# Varying a minibinder against a Legionella hemerythrin domain protein

Our target is a hemerythrin domain-containing protein from Legionella.

Target sequence: MDIYTYLHKDHLKVSKLFKEITASNNQSEREELFLEVQMELELHADPERDTFYKALDKRAKGKEDAEHGIKEHKEIKKALKAVRMAKSESEWLINMGKLMHTVEHHVEDEESSMFEDGKKIISEKQAKDLVDEMEAMKEKLRSSKKFLSNFSEEE

Starting minibinder: MEKTIEEMIEILEEAAKDEDEIIQNLAEKFKASIEEAIAEGKSNAYLRERLEGQTFFIEMRKEAQ

Here is the predicted structure of the unmutated complex.
Amino acid sequence: MDIYTYLHKDHLKVSKLFKEITASNNQSEREELFLEVQMELELHADPERDTFYKALDKRAKGKEDAEHGIKEHKEIKKALKAVRMAKSESEWLINMGKLMHTVEHHVEDEESSMFEDGKKIISEKQAKDLVDEMEAMKEKLRSSKKFLSNFSEEE
Amino acid sequence: MEKTIEEMIEILEEAAKDEDEIIQNLAEKFKASIEEAIAEGKSNAYLRERLEGQTFFIEMRKEAQ
Repeated sequence: MDIYTYLHKDHLKVSKLFKEITASNNQSEREELFLEVQMELELHADPERDTFYKALDKRAKGKEDAEHGIKEHKEIKKALKAVRMAKSESEWLINMGKLMHTVEHHVEDEESSMFEDGKKIISEKQAKDLVDEMEAMKEKLRSSKKFLSNFSEEE
Repeated sequence: MEKTIEEMIEILEEAAKDEDEIIQNLAEKFKASIEEAIAEGKSNAYLRERLEGQTFFIEMRKEAQ
């Protein structure tokens, strides 16, 4: 498995959660699903920046792609915060729609031109090695105190 | 292709007539929220951002069916 297939699988997990949120008729269920969205995006963004985007940064065109992706990650983090901070069901639904739109736009940019540029910059061997690097970073995040306090159940 | 504020409001108005009762209820809530924002004098930039979220949520629900 290479980094492109790996990242695509992460994007599909989030897209599935978005569809489940919109199919639900129960606000409490939507909010539980949102916690999973938040977890998946937080496990994805910084490891992607520190592995895939860092590898892209070796060439001028890849640097532009990485900078754009980092900007979109900041927009996603802002949209996540807006959902968490919503004061009513109506505001939550509006902010969730904006989050979904922002994430889907980022995925489209990434899987189109950024992946094409990545294949010109990153060797097939490195594209496989980046998966192992990203998994190691995710495991470190999953075991961190901050992540455990946000996403684990109390024992 | 960027939709206008008026086009997005029309999307909400049509969604309020949808045969799916859940879409109807969402659209009614979204319309009320926009009408309140207009009455409060919110900027067009504010209204656009909210309408984009509202209309995208409805679009995703229609696709999930």

All the structures and binding outcomes we discuss are computed, and none is measured.

## 1. R61Y

We begin with R61Y in the binder's third helix, and predicted binding is weaker. The arginine rests against target T22 and hydrogen bonds to N25 and the backbone of T22 and A23. With tyrosine, the binder cannot be placed reliably. A rigid ring with one hydroxyl probably cannot reproduce that spread of bonds. The starting design remains our baseline, the best so far.

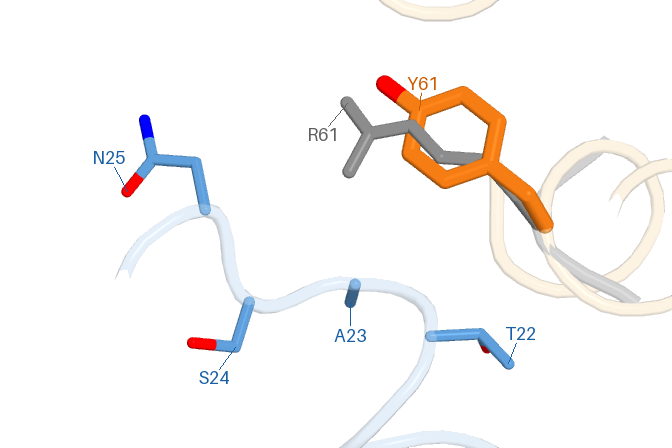
R61Y beside target T22, A23, S24 and N25, with the old side chain gray, the new one orange and target residues blue. Only one of the repeated predictions is pictured each time, with dashes for its possible hydrogen bonds; the description keeps to bonds found in a majority of the models.

## 2. N44D

With N44D, also in helix 3, computed binding is essentially unchanged. Neither asparagine nor aspartate keeps up any contact with the target, so the added charge presumably has little to act on. We keep the baseline.

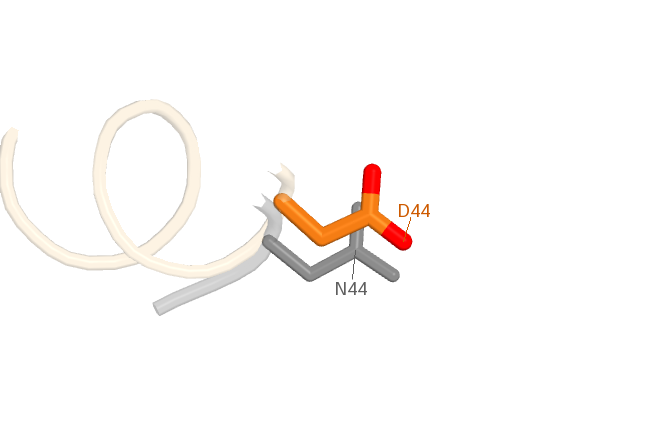
N44D, with no target residue near enough to be drawn.

## 3. G53Q and F56A

Pairing G53Q with F56A in helix 3 makes the modelled interface deteriorate. In the baseline, G53 just brushes target I94, G97 and K98, while F56 lies against M100 and H101. The variant's position on the target is uncertain. Losing the ring may cost packing, or glutamine may crowd the site, and we cannot separate the two.

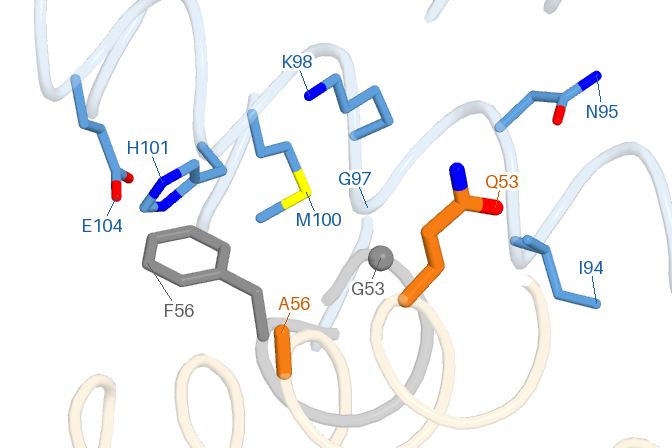
G53Q and F56A with target I94, G97, K98, M100 and H101.

## 4. F56Y

F56Y on its own is level with the baseline by the score. Tyrosine sits against target M100 and H101 just as phenylalanine does, suggesting that the ring does the work and the hydroxyl is tolerated. Elsewhere, binder A64 meets target A23, and binder R61 comes near the similarly charged target R30. The baseline stands.

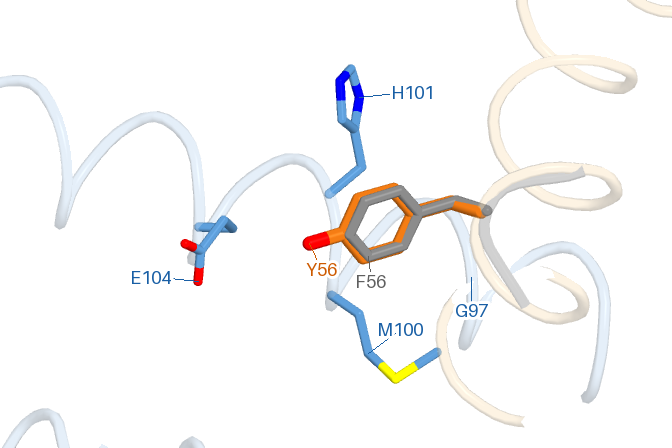
F56Y near target G97, M100, H101 and E104.

## 5. S33H

Now we turn to helix 2 with S33H, and the modelled interface improves. Serine hardly reaches target S90 and I94, whereas histidine settles against I94. Its ring plausibly covers hydrophobic surface that serine leaves open. Binder R50 also gains a hydrogen bond to target N95, although binder R61 approaches the positive charge of target R30. We carry H33 into the baseline.

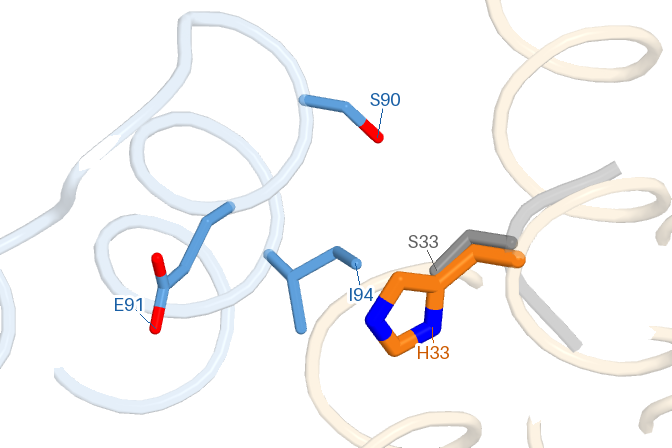
S33H beside target S90, E91 and I94.

## 6. F57L

For F57L in helix 3, computed binding goes down sharply. F57 nestles among target T22, L93, M96, G97 and M100, a largely nonpolar patch where glycine leaves room for a ring. The leucine variant finds no dependable placement. Being hydrophobic is apparently insufficient here, and the size and flat shape of phenylalanine seem to matter.

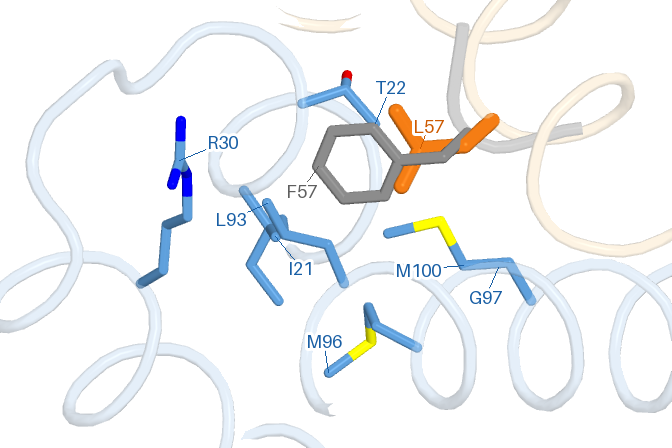
F57L among target T22, L93, M96, G97 and M100.

## 7. G53E and A64S

G53E and A64S, both in helix 3, leave predicted binding about where it is. Unlike glycine, E53 lies firmly against target G97, K98 and H101, and forms a salt bridge with K98. However, binder E52 loses its own bridge to K98, and binder R50 lets go of I94 and N95 and ends up near K98's positive charge.

Meanwhile, serine only grazes target K19, where A64 rests in the baseline, and binder L26 picks up target L93. Gains and losses appear to cancel, so a new salt bridge need not be a net benefit. Neither replacement is kept.

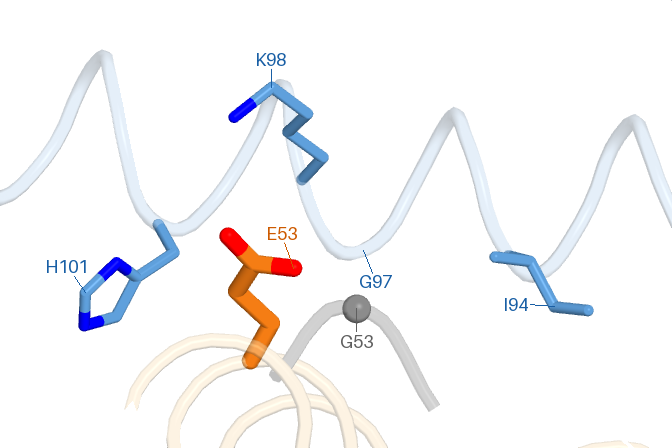
G53E with target I94, G97, K98 and H101.

## 8. F56I and F57L

The variant combining F56I and F57L is expected to be a much weaker binder. It removes both the ring against target M100, H101 and E104 and the ring in the neighboring nonpolar patch, and no convincing complex emerges. F57L alone already brings a large drop, so we learn little about isoleucine at 56.

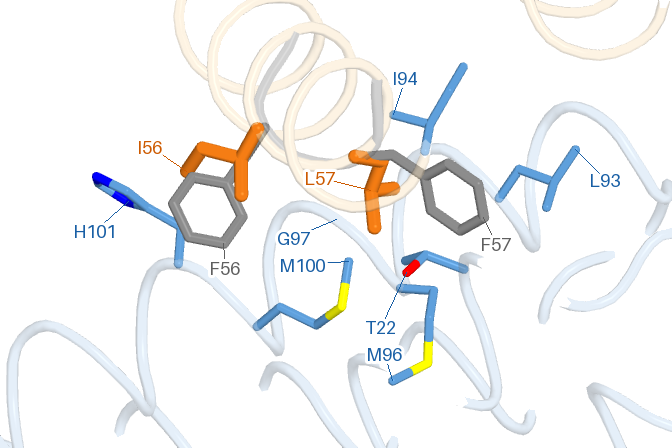
F56I and F57L, laid onto the earlier design's pose, with target T22, L93, M96, G97, M100 and H101.

## 9. E49L

With E49L in helix 3, predicted binding is far weaker. The glutamate lies along target K98, and with leucine the binding arrangement becomes uncertain. Although E49 makes no salt bridge in the baseline, its negative charge may still complement that lysine in a way leucine cannot.

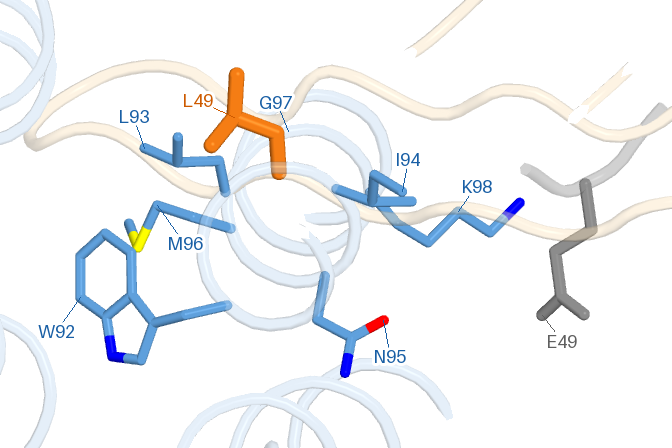
E49L, laid onto the earlier design's pose, near target I94, N95 and K98.

## 10. K29R and F56W

K29R in helix 2, together with F56W, is greatly inferior by the score. In this baseline, K29 only skims target E89, while F56 contacts M100, H101 and E104. The variant cannot be positioned with confidence. Tryptophan could be too bulky, but arginine changes a side chain's shape as well, and neither replacement is isolated.

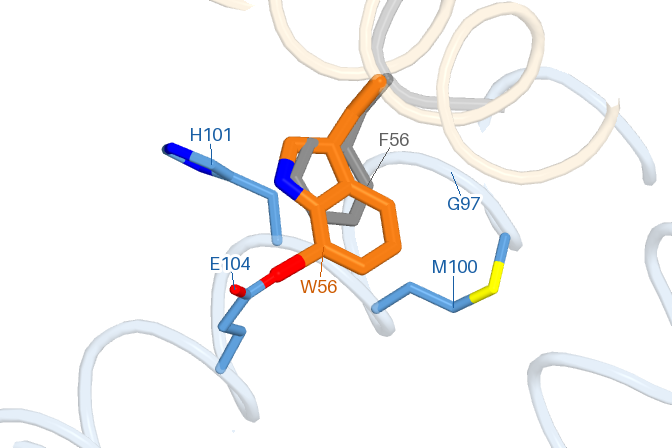
F56W beside target G97, M100, H101 and E104.

## 11. F56H and R61Q

Computed binding goes down with F56H and R61Q, and the placement is again unreliable. Histidine offers target M100 a smaller, more polar ring. Glutamine removes the like-charge pairing with target R30, but it is shorter than arginine and may miss the hydrogen bonds to T22, A23 and N25. Either replacement could be responsible.

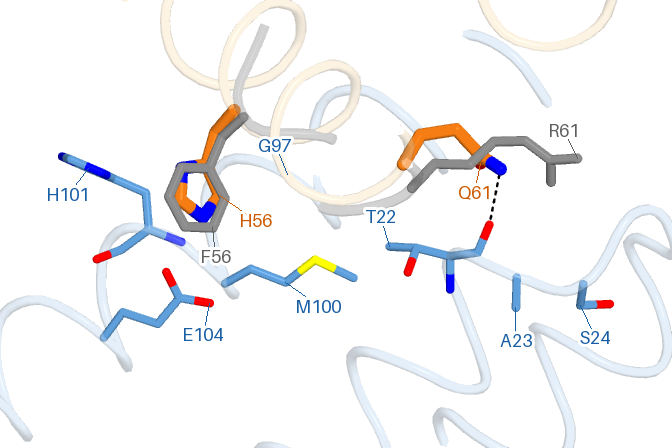
F56H and R61Q with target T22, A23, S24, M100, H101 and E104.

## 12. M60Q

M60Q, in helix 3, is expected to give a weaker binder. Methionine fits against target F18, T22 and M100, with a backbone hydrogen bond to T22 as well. With glutamine we get no trustworthy arrangement. The side chains are similar in length, so the likely trouble is a polar amide in mostly greasy surroundings.

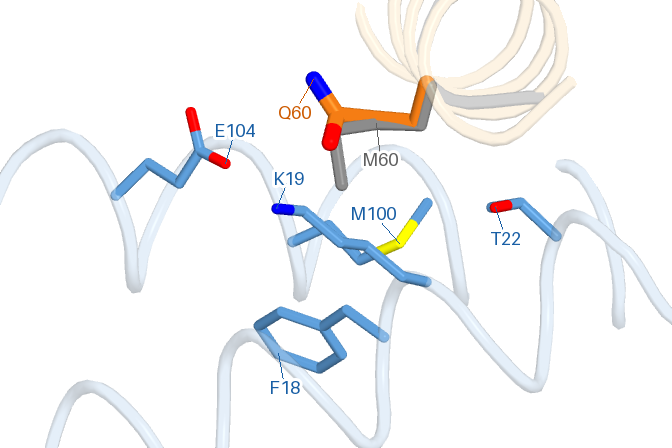
M60Q among target F18, K19, T22, M100 and E104.

## 13. R50L and G53L

When we introduce R50L and G53L in helix 3, the modelled interface deteriorates severely. R50 leans on target I94 and hydrogen bonds to N95, while G53 makes only faint contact nearby. The variant has no well-defined position on the target. Leucine cannot supply the side-chain hydrogen bond at 50 and may fit poorly at 53, though their shares of the loss are unknown.

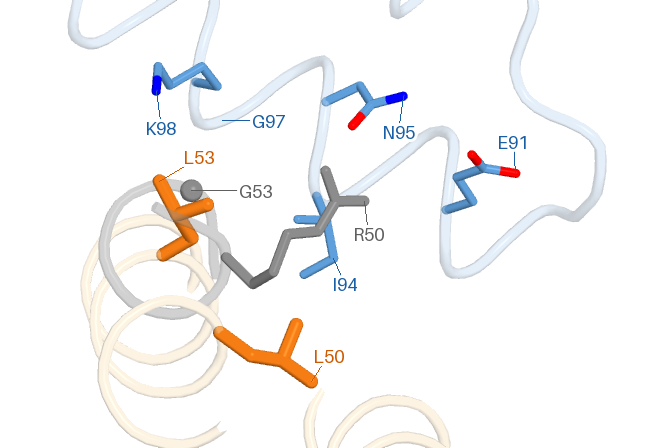
R50L and G53L near target E91, I94, N95, G97 and K98.

## 14. R50K and F56Y

With R50K and F56Y, predicted binding is much stronger. Lysine preserves the contact with target I94 and the hydrogen bond to N95. Tyrosine stays against M100 and H101, without phenylalanine's contact to E104. Binder I22 loses its packing with target N25, as do binder M60 with target F18 and binder R61 with target T22.

These contacts do not explain the gain. F56Y is neutral in the starting design, which hints at lysine, but that comparison lacks H33 and cannot settle the credit. Both replacements join the baseline.

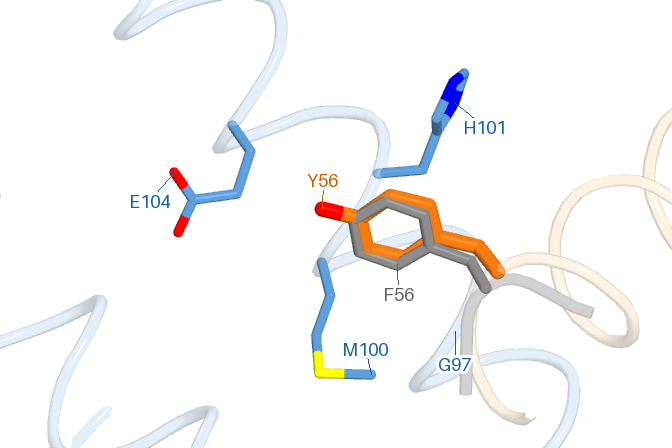
F56Y with target G97, M100, H101 and E104.

## 15. E49R and F57K

For E49R plus F57K, computed binding falls steeply, and the complex is left poorly defined. The first replacement puts a positive charge beside target K98. The second trades the ring among target L93, M96 and M100 for a charged chain. Both are plausible penalties, consistent with the losses we see for leucine at each position.

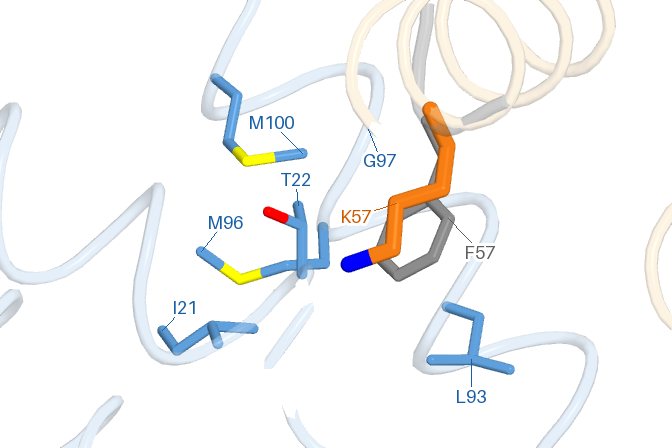
F57K, laid onto the earlier design's pose, among target T22, L93, M96, G97 and M100.

## 16. K29I

K29I is far inferior by the score. Yet lysine only brushes target S90 in this baseline, and isoleucine makes fuller contact with it, so the contacts leave the drop unexplained. One possibility is that the positive charge matters near target E89, with which K29 forms a salt bridge in the starting design. We retain lysine.

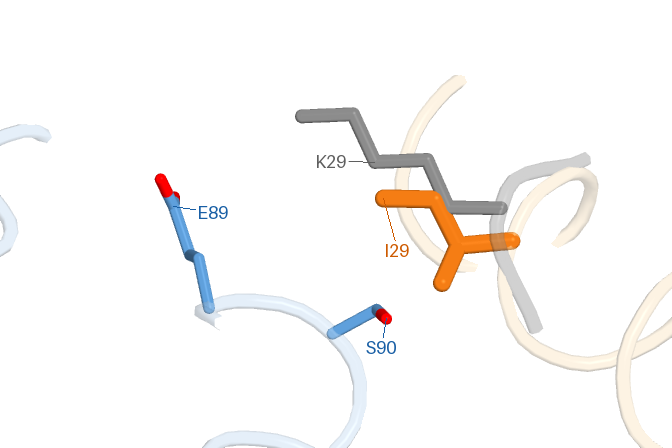
K29I beside target E89 and S90.

## 17. Q54I

With Q54I in helix 3, computed binding goes up. Both side chains lie against target I94, but isoleucine offers a wholly nonpolar surface, which probably suits that partner better than an amide does. Binder H33 also gains contact with target E91. I54 enters the baseline.

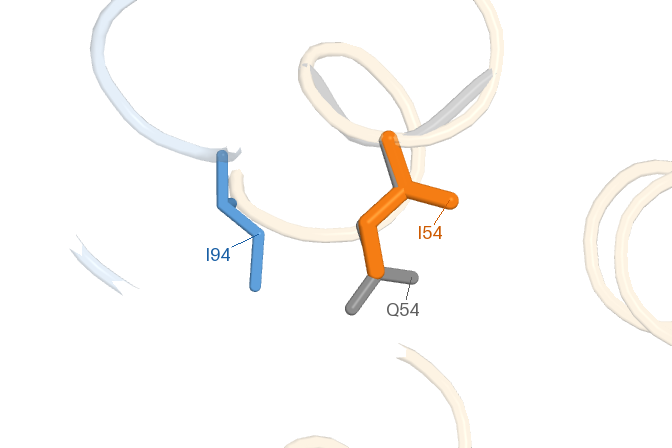
Q54I next to target I94.

## 18. E49D and I54A

The variant with E49D and I54A is superior by the score. The shorter aspartate keeps glutamate's contact with target K98 and adds a salt bridge to it. Alanine only just reaches target I94, and binder R61 now rests against target A23.

The salt bridge is an attractive explanation, but the replacements arrive together, and shedding bulk at 54 might also help. At least in this pairing, close packing from 54 seems dispensable. We carry both forward.

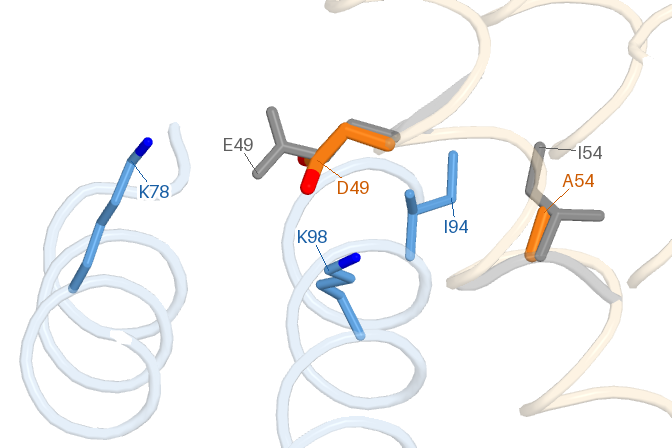
E49D and I54A with target K78, I94 and K98.

## 19. D49Q and K50G

With D49Q and K50G, predicted binding is weaker. Glutamine makes a hydrogen bond to target K98 in place of the salt bridge, and binder E52 loses its bridge too. Glycine gives up the bond to N95 and most of the contact with I94, and may also loosen the helix.

Binder M60 and R61 lose packing with target T22 and A23, respectively, while binder I22, L26 and K29 gain it with target N25, L93 and E89. Those gains apparently fall short, though we cannot single out either replacement.

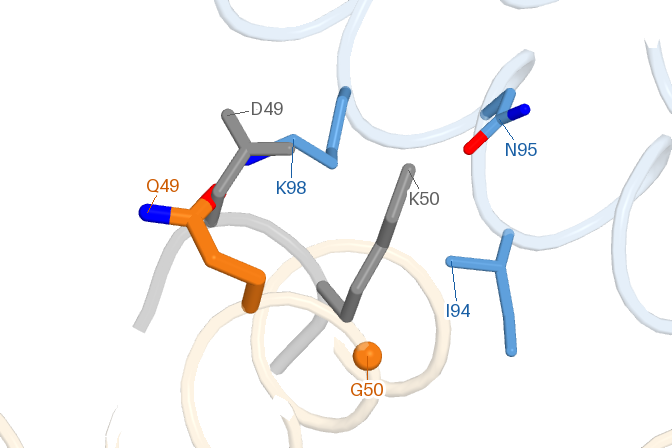
D49Q and K50G near target I94, N95 and K98.

## What this target wants from a binder

Our best design is variant 18, which differs from the start by S33H, E49D, R50K, Q54A and F56Y. Its interface is modelled with confidence, and its predicted binding is much stronger than the starting design's.

Final minibinder: MEKTIEEMIEILEEAAKDEDEIIQNLAEKFKAHIEEAIAEGKSNAYLRDKLEGATYFIEMRKEAQ

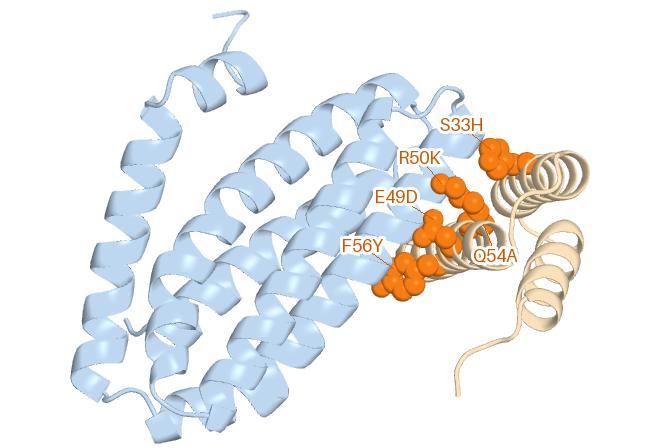
The final complex, with the target pale blue, the binder pale orange and side chains that differ from the start as orange spheres.

The predictions favor a hydrophobic, aromatic center on binder helix 3. F57 fills the patch around target L93, M96, G97 and M100, M60 meets T22 and M100, and tyrosine or phenylalanine at 56 lies against M100 and H101. From helix 2, binder F30 and H33 cover target I94. Nonpolar residues appear to suit binder position 54, where alanine is enough alongside D49.

Around that center, the predictions favor matched polar partners. Binder D49 and E52 pair with target K98, and binder K29 with target E89. Binder K50 lies on target I94 and bonds to N95, while binder R61 bonds to target N25 and the backbone of T22, A23 and S24.

The clearest things to avoid in the binder, judging by the computed single replacements, are leucine at 57, glutamine at 60, and swapping the charges at 29, 49 or 61 for hydrophobic or aromatic side chains. Residues other than phenylalanine or tyrosine at 56, and leucine or glycine at 50, also fare poorly, but only appear in pairs, so that warning is less certain.